The target was an HTH asnC-type domain-containing protein.

Target sequence: MAQELDAVDARILDIIQHDAGLSVAEIADRVGLSSSPCWRRIKRMEEAGFITGRVTLLDNNSLGLNFEVMASVKLALPSRENLDAFEQMVQAWPEVIECMTVTGAVDYMIHIITTDMHAYDNFLRDNLLGSALVSDVQSRIVIRVAKRTTALPLDLVEDIKKPASA

Starting nanobody (VHH), numbered sequentially along the chain: EVQLVESGGGLVQAGGSLRLSCAASGFTFSAAVMGWYRQAPGKQRVVVASINTSGSTAYPDSVKGRFTISRDNAKNTVYLQMNSLKPEDTAVYYCAKGTNYDNPGVHWGQGTQVTVSS

This is the structural model for those sequences.
Amino acid sequence: MAQELDAVDARILDIIQHDAGLSVAEIADRVGLSSSPCWRRIKRMEEAGFITGRVTLLDNNSLGLNFEVMASVKLALPSRENLDAFEQMVQAWPEVIECMTVTGAVDYMIHIITTDMHAYDNFLRDNLLGSALVSDVQSRIVIRVAKRTTALPLDLVEDIKKPASA
Amino acid sequence: EVQLVESGGGLVQAGGSLRLSCAASGFTFSAAVMGWYRQAPGKQRVVVASINTSGSTAYPDSVKGRFTISRDNAKNTVYLQMNSLKPEDTAVYYCAKGTNYDNPGVHWGQGTQVTVSS
Repeated sequence: MAQELDAVDARILDIIQHDAGLSVAEIADRVGLSSSPCWRRIKRMEEAGFITGRVTLLDNNSLGLNFEVMASVKLALPSRENLDAFEQMVQAWPEVIECMTVTGAVDYMIHIITTDMHAYDNFLRDNLLGSALVSDVQSRIVIRVAKRTTALPLDLVEDIKKPASA
Repeated sequence: EVQLVESGGGLVQAGGSLRLSCAASGFTFSAAVMGWYRQAPGKQRVVVASINTSGSTAYPDSVKGRFTISRDNAKNTVYLQMNSLKPEDTAVYYCAKGTNYDNPGVHWGQGTQVTVSS
């Protein structure tokens, strides 16, 4: 357990999080391993849950999904059961790409992408306000995305900077 | 001046059915999302059904398939049909009006008691 991630593991993860299309042989070459130990490190990290999946990233603007909203949501009664009910409804809404509980005066911050303002208005009226669970929604329309990345800042994690034990 | 008055509660044996009604006034009923909540003794009030202005409905898993919400916009009334009732369904049931521009915030009725005996 204490040796789950070392510096070589971190380098492998950093490579993978930027380009998941590389073969094990290509990754191994970049980190100074042969294919077999590299493959075993990757498999171990998958089984331990450090690698949760591989996806292709798409450009929403080029695809006509240009209307982006960060919305604050307050529930009328934020009990555990009502929070669960809201979160379950959110799972069915493809327009919502993130839903997070937050501290402070509101219960959720949700990230919504639609094609235009009319599509967002329909989503808001039909879904977000359509449950009697929600007491208030404050919409903040995204003007421009200055930075968006899926890359995690692995250099901040002290435990994974330790030298490889083997 | 939103007013919501529930009726139709009572005592029923497990496996039985009840139909709750909620008479609404003081707002444009057809423009409002409506819902039903329940509160068991010692527990928080939780949603059991909602219906939006287009008639689309939502239910939590605990009641899905057994409870049906409906609305009659001509009568300004929302209903909850409760079938296959279980003792766990024993609660006070509240009608709720969702937030909108004309009447901000969620509004509640006084509630109607439903008791399901084993």

All structures and binding outcomes described here were predicted by computation, and none was measured in an experiment.

## Variant 1: V33Y/G35M

In CDR1, V33 rested against target G130 and S131, while G35 only grazed target A132. Enlarging both gave a predicted loss, and the starting design remained the baseline. The variant could not be placed on the target with confidence. Crowding against this target loop was a plausible cause, although the two changes were not separated.

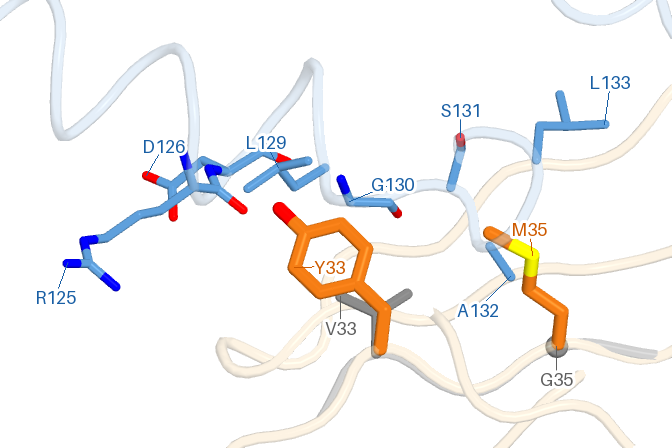
V33Y/G35M laid onto the baseline pose near target G130, S131 and A132, with old side chains in gray, new ones in orange and target residues in blue. In every panel, a dashed line is a polar contact in that particular model; the text counts only contacts that most of the models share.

## Variant 2: T99I

T99 in CDR3 lay against target L129 and S135 and formed a hydrogen bond to the S135 backbone. With isoleucine in its place, computed binding went down. No reliable pose emerged. Isoleucine keeps the branching of threonine but trades its hydroxyl for a larger hydrocarbon group, which may have fitted poorly beside the target backbone.

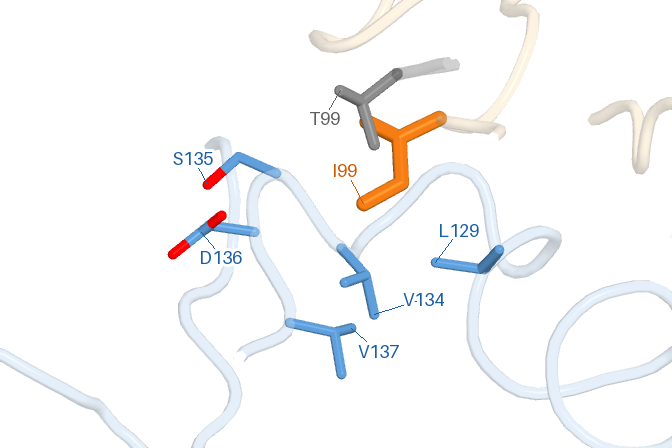
T99I beside target L129, V134 and S135.

## Variant 3: A58T/T99N

Threonine replaced A58 of CDR2, which touched target M89, and asparagine replaced T99 beside target L129 and S135. The pair was predicted to weaken binding. Its position on the target was uncertain, so the contacts offered no explanation and neither change could be singled out.

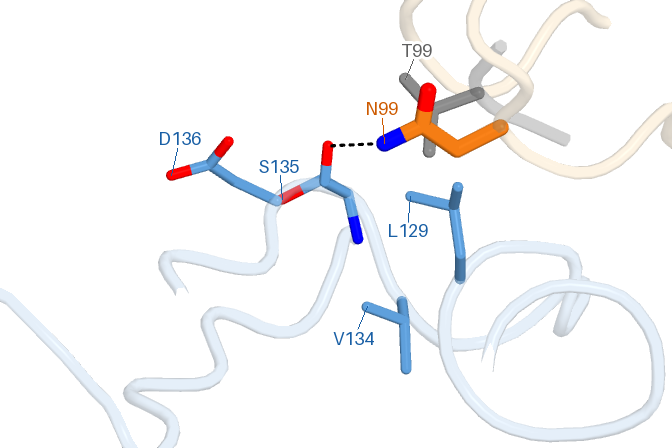
T99N with target L129, S135 and D136.

## Variant 4: G98W/V106T

Both changes fell in CDR3, where G98 made marginal contact with target A132 and V106 lay against target A76 and S135. This variant was inferior by the score and yielded no dependable model of the complex. Tryptophan may have needed more room than the glycine site offered, or the more polar threonine may have been a poor substitute for valine.

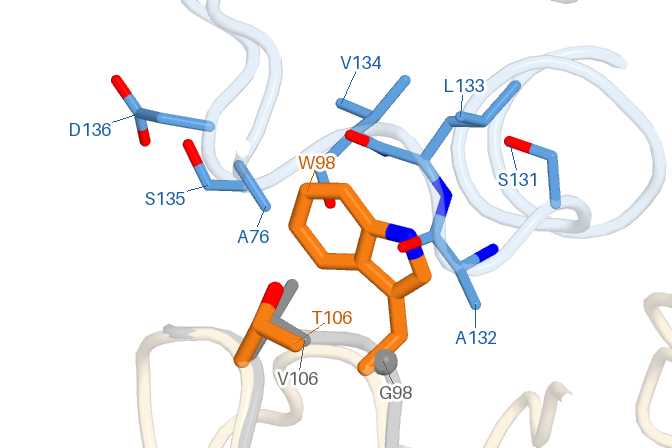
G98W/V106T superimposed on the baseline pose, near target A76, A132 and S135.

## Variant 5: V33Y/N52H

Tyrosine again replaced V33 beside target G130 and S131, now together with histidine at N52, a CDR2 residue hydrogen-bonded to the backbone of target D126. The result was a predicted loss, and the binding geometry was unresolved. Either ring could have been awkward to accommodate so near the target's main chain.

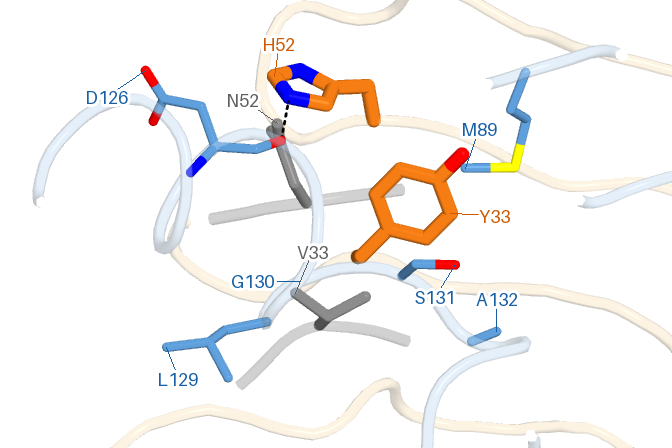
V33Y/N52H facing target D126, G130 and S131.

## Variant 6: A58F/T99A

A58, in contact with target M89, was enlarged to phenylalanine, while T99, in contact with target L129 and S135, was shortened to alanine. Computed binding went up, and this variant became the baseline.

F58 spread across A85, Q88 and M89 on a target helix. A99 lost the hydrogen bond and only brushed target L129, V134 and S135. Broader coverage of the helix by the aromatic ring was a likely contributor, though this comparison alone could not apportion the gain.

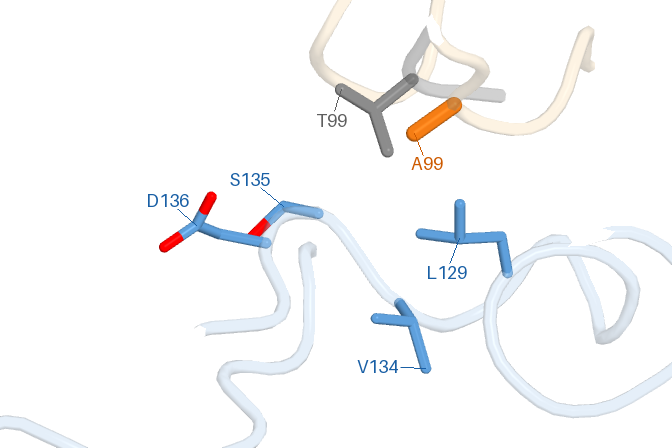
T99A next to target L129, V134 and S135.

## Variant 7: G35Y/T53Y

Tyrosines replaced G35, which scarcely reached target A132, and T53 of CDR2, which formed a hydrogen bond to target D126. A large predicted loss followed, with no trustworthy pose. As in variant 1, a big side chain at binder position 35 may have lacked space, but disruption at position 53 could also have contributed.

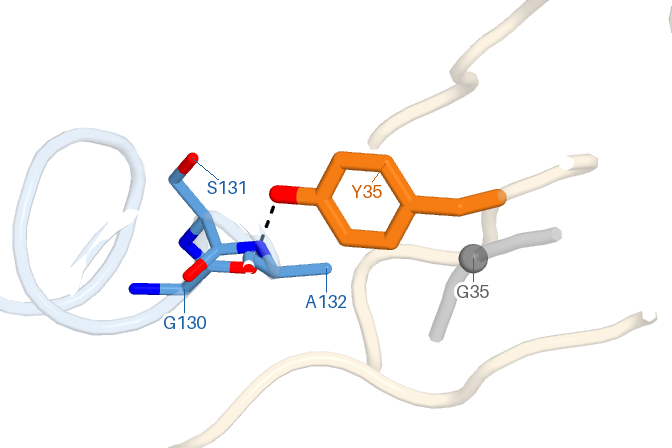
G35Y beside target G130, S131 and A132.

## Variant 8: N52R/T53H

These neighbouring CDR2 residues both formed hydrogen bonds with target D126, N52 to its backbone. Replacing them with arginine and histidine was predicted to weaken binding.

Both bonds nevertheless survived, and R52 also leaned on target D126 and formed a hydrogen bond to target N127. The contacts therefore did not explain the loss. One possibility was that immobilizing and desolvating larger polar side chains cost more than the added interactions returned.

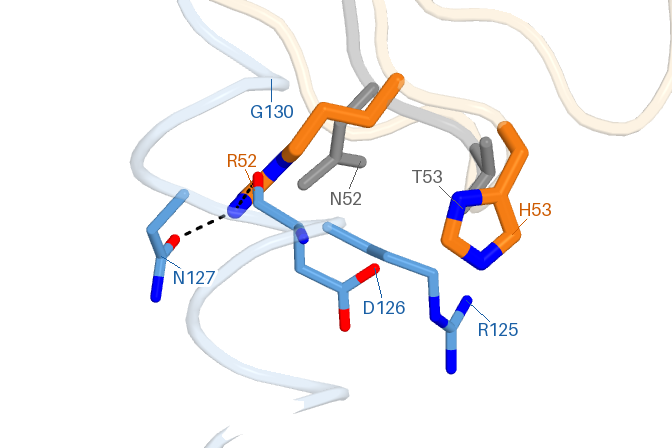
N52R/T53H with target R125, D126 and N127.

## Variant 9: V33A/Y101K

V33 was trimmed to alanine where it met target G130 and S131. Lysine replaced Y101 of CDR3, which lay against target R125 and formed a hydrogen bond to target D121. Together they produced a large predicted gain, and both were carried into the baseline.

A33 retained contact with target G130, whereas K101 had no persistent partner. Binder N52 now also rested on target G130, and binder V106 gained contact with target S135. The smaller residue at position 33 may have let the surfaces settle closer, but its effect was not separated from that of Y101K.

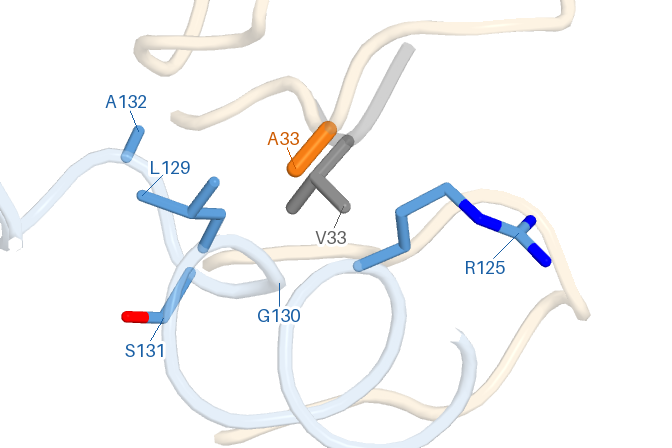
V33A facing target G130, S131 and A132.

## Variant 10: N52H/A99W

In the baseline, N52 bonded to the backbone of target D126 and touched target G130, while A99 sat against target S135. With histidine and tryptophan at these sites, the design was inferior by the score.

H52 preserved the asparagine's contacts and added packing on target D126, while W99 lay on target L129 instead of S135. Contacts shifted elsewhere too, and binder framework residue Y37 lost its packing against target L133. This suggested that the extra bulk was accommodated at some expense to the surrounding fit.

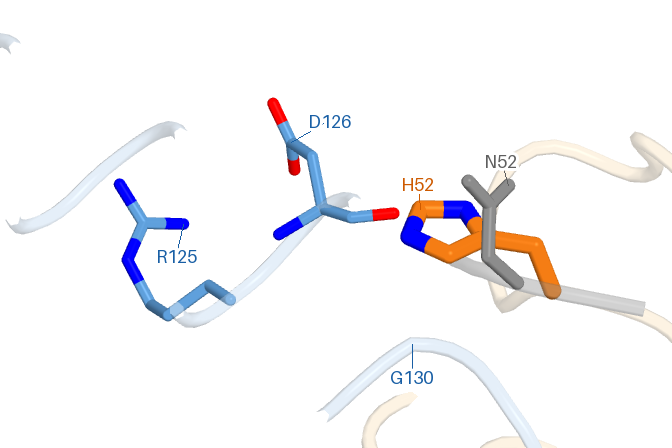
N52H near target R125, D126 and G130.

## Variant 11: N52D/G98P

Aspartate replaced N52 at its contact with target D126 and G130, and proline replaced G98, which lightly touched target A132. Computed binding fell sharply, and no convincing pose was found. Aspartate lacks the side-chain hydrogen bond donor of asparagine and would bring a negative charge near target D126, while proline could have distorted CDR3. Either might have accounted for the loss.

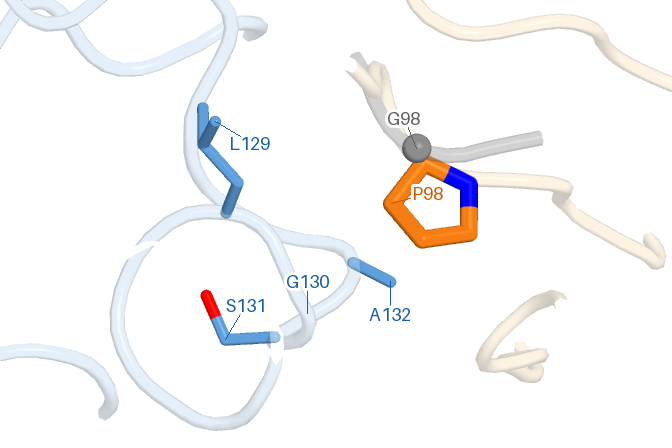
G98P alongside target L129, G130, S131 and A132.

## Variant 12: A33G

This change removed the methyl group from A33, which rested on target G130. It was predicted to strengthen binding, and G33 entered the baseline.

Glycine only skimmed target G130 and A132. In CDR2, S50 exchanged its packing on target S131 for a hydrogen bond to that residue's backbone, while binder Y37 and V106 lost packing on target A132 and S135, respectively. The gain thus seemed to reflect a better seating of the target loop, consistent with a preference for minimal bulk at binder position 33.

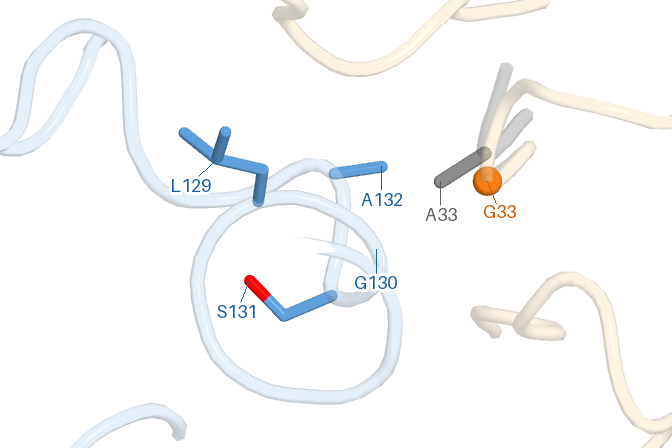
A33G opposite target G130, S131 and A132.

## Variant 13: S50Q/A99Y

Glutamine replaced S50, which bonded to the backbone of target S131, and tyrosine replaced A99 beside target S135. The combination gave a predicted loss.

Q50 touched target M89 and S131 and formed a hydrogen bond to the latter. Y99 lay on target L129, with a hydrogen bond between their backbones. However, binder N52 lost its hold on target D126 and G130, and the hydrogen bond from binder Y37 moved from the backbone of target A132 to that of L133. The longer side chains may have displaced interactions more useful than those they added.

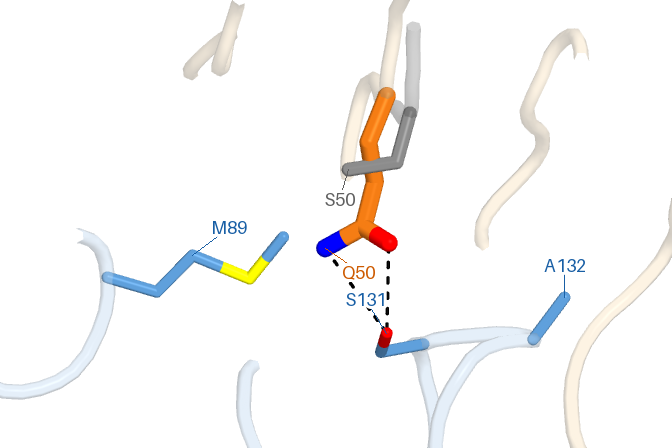
S50Q among target M89, S131 and A132.

## Variant 14: F58L

F58 covered target A85, Q88 and M89. When leucine took its place, computed binding went down. L58 still met target A85 and M89 but no longer reached Q88, suggesting that the broad, flat ring offered something that a smaller hydrophobic group could not.

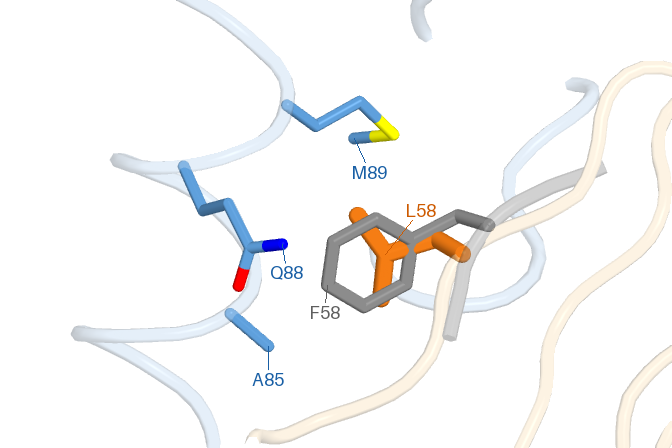
F58L against target A85, Q88 and M89.

## Variant 15: F58A

The same phenylalanine on the target helix was returned to the original alanine, a change predicted to weaken binding. A58 touched only target M89, and binder S50 lost its hydrogen bond to the backbone of target S131. This reversion isolated the benefit of F58, which probably arose from covering the helix and perhaps from steadying nearby contacts.

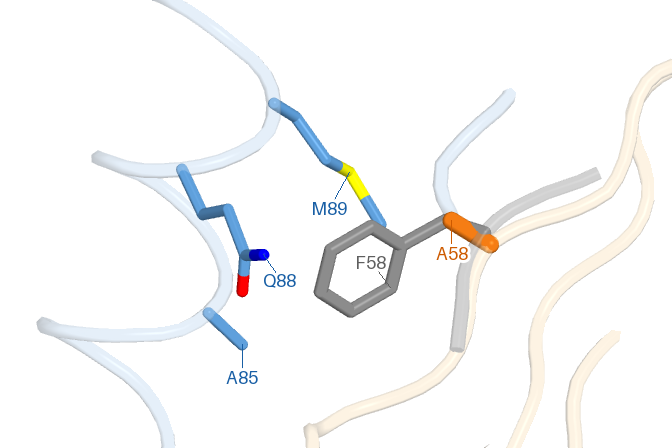
F58A with target A85, Q88 and M89.

## Variant 16: T53S/A99S

Serine replaced both T53, hydrogen-bonded to target D126, and A99, seated against target S135. Computed binding was essentially unchanged, and the baseline was kept. S53 made only faint contact with target D126, whereas S99 stayed against target S135 and bonded to its backbone. The lost and gained hydrogen bonds may have offset each other, or neither may have mattered much.

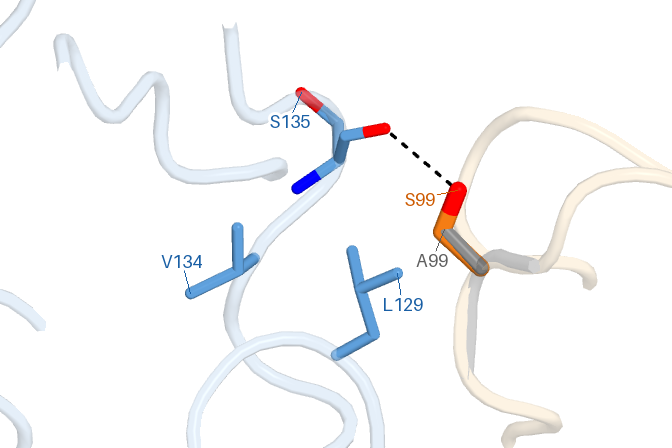
A99S beside target L129, V134 and S135.

## The final design and the target's preferences

The best design overall was variant 12, which carried V33G/A58F/T99A/Y101K relative to the start. It showed a large predicted gain over that design, and its interface was modelled with confidence.

Final sequence: EVQLVESGGGLVQAGGSLRLSCAASGFTFSAAGMGWYRQAPGKQRVVVASINTSGSTFYPDSVKGRFTISRDNAKNTVYLQMNSLKPEDTAVYYCAKGANKDNPGVHWGQGTQVTVSS

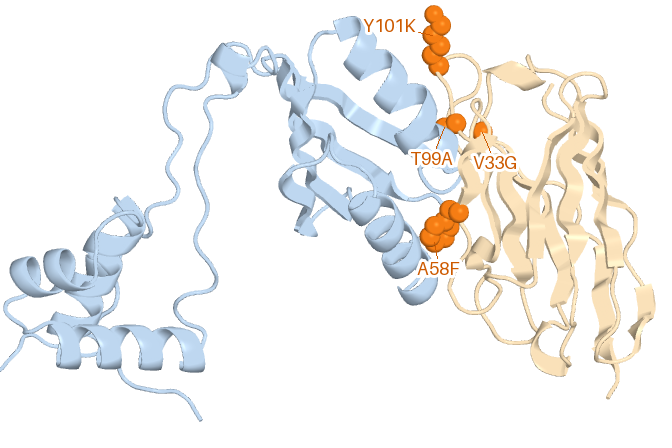
The whole final complex, with the target in pale blue, the binder in pale orange and side chains that differ from the start as orange spheres.

Much of the modelled interface rested on the binder's framework. Its Y37, R45 and W108 gathered on target L77, Q44 met target S79, V46 met target E81, and V47 met target L133. Binder Y37 also bonded to the backbone of target A132, and the backbones of binder R45 and V47 bonded to target N82. These framework positions were never varied, so their preferences remained untested. In CDR3, V106 added a hydrophobic contact with target A76.

Among the binder positions that were varied, the predictions most clearly favored phenylalanine at 58, covering the target helix at A85, Q88 and M89, and glycine at 33, facing the target loop around G130 to A132. Mostly on the evidence of paired changes, they also favored compact, neutral polar residues at S50, N52 and T53 for hydrogen bonds to target S131 and D126, a small residue such as alanine or serine at 99, and retention of glycine at 35 and 98. Binder K101 accompanied a large predicted gain, but its own contribution was unknown.

The predictions disfavored a smaller side chain at binder position 58, as well as variants that added bulk at 33, 35, 50, 52, 53, 98 or 99 or combined aspartate at 52 with proline at 98. Overall, they favored a broad aromatic surface against the target helix, with small side chains and well-placed hydrogen bonds along the target stretch from D126 to S135.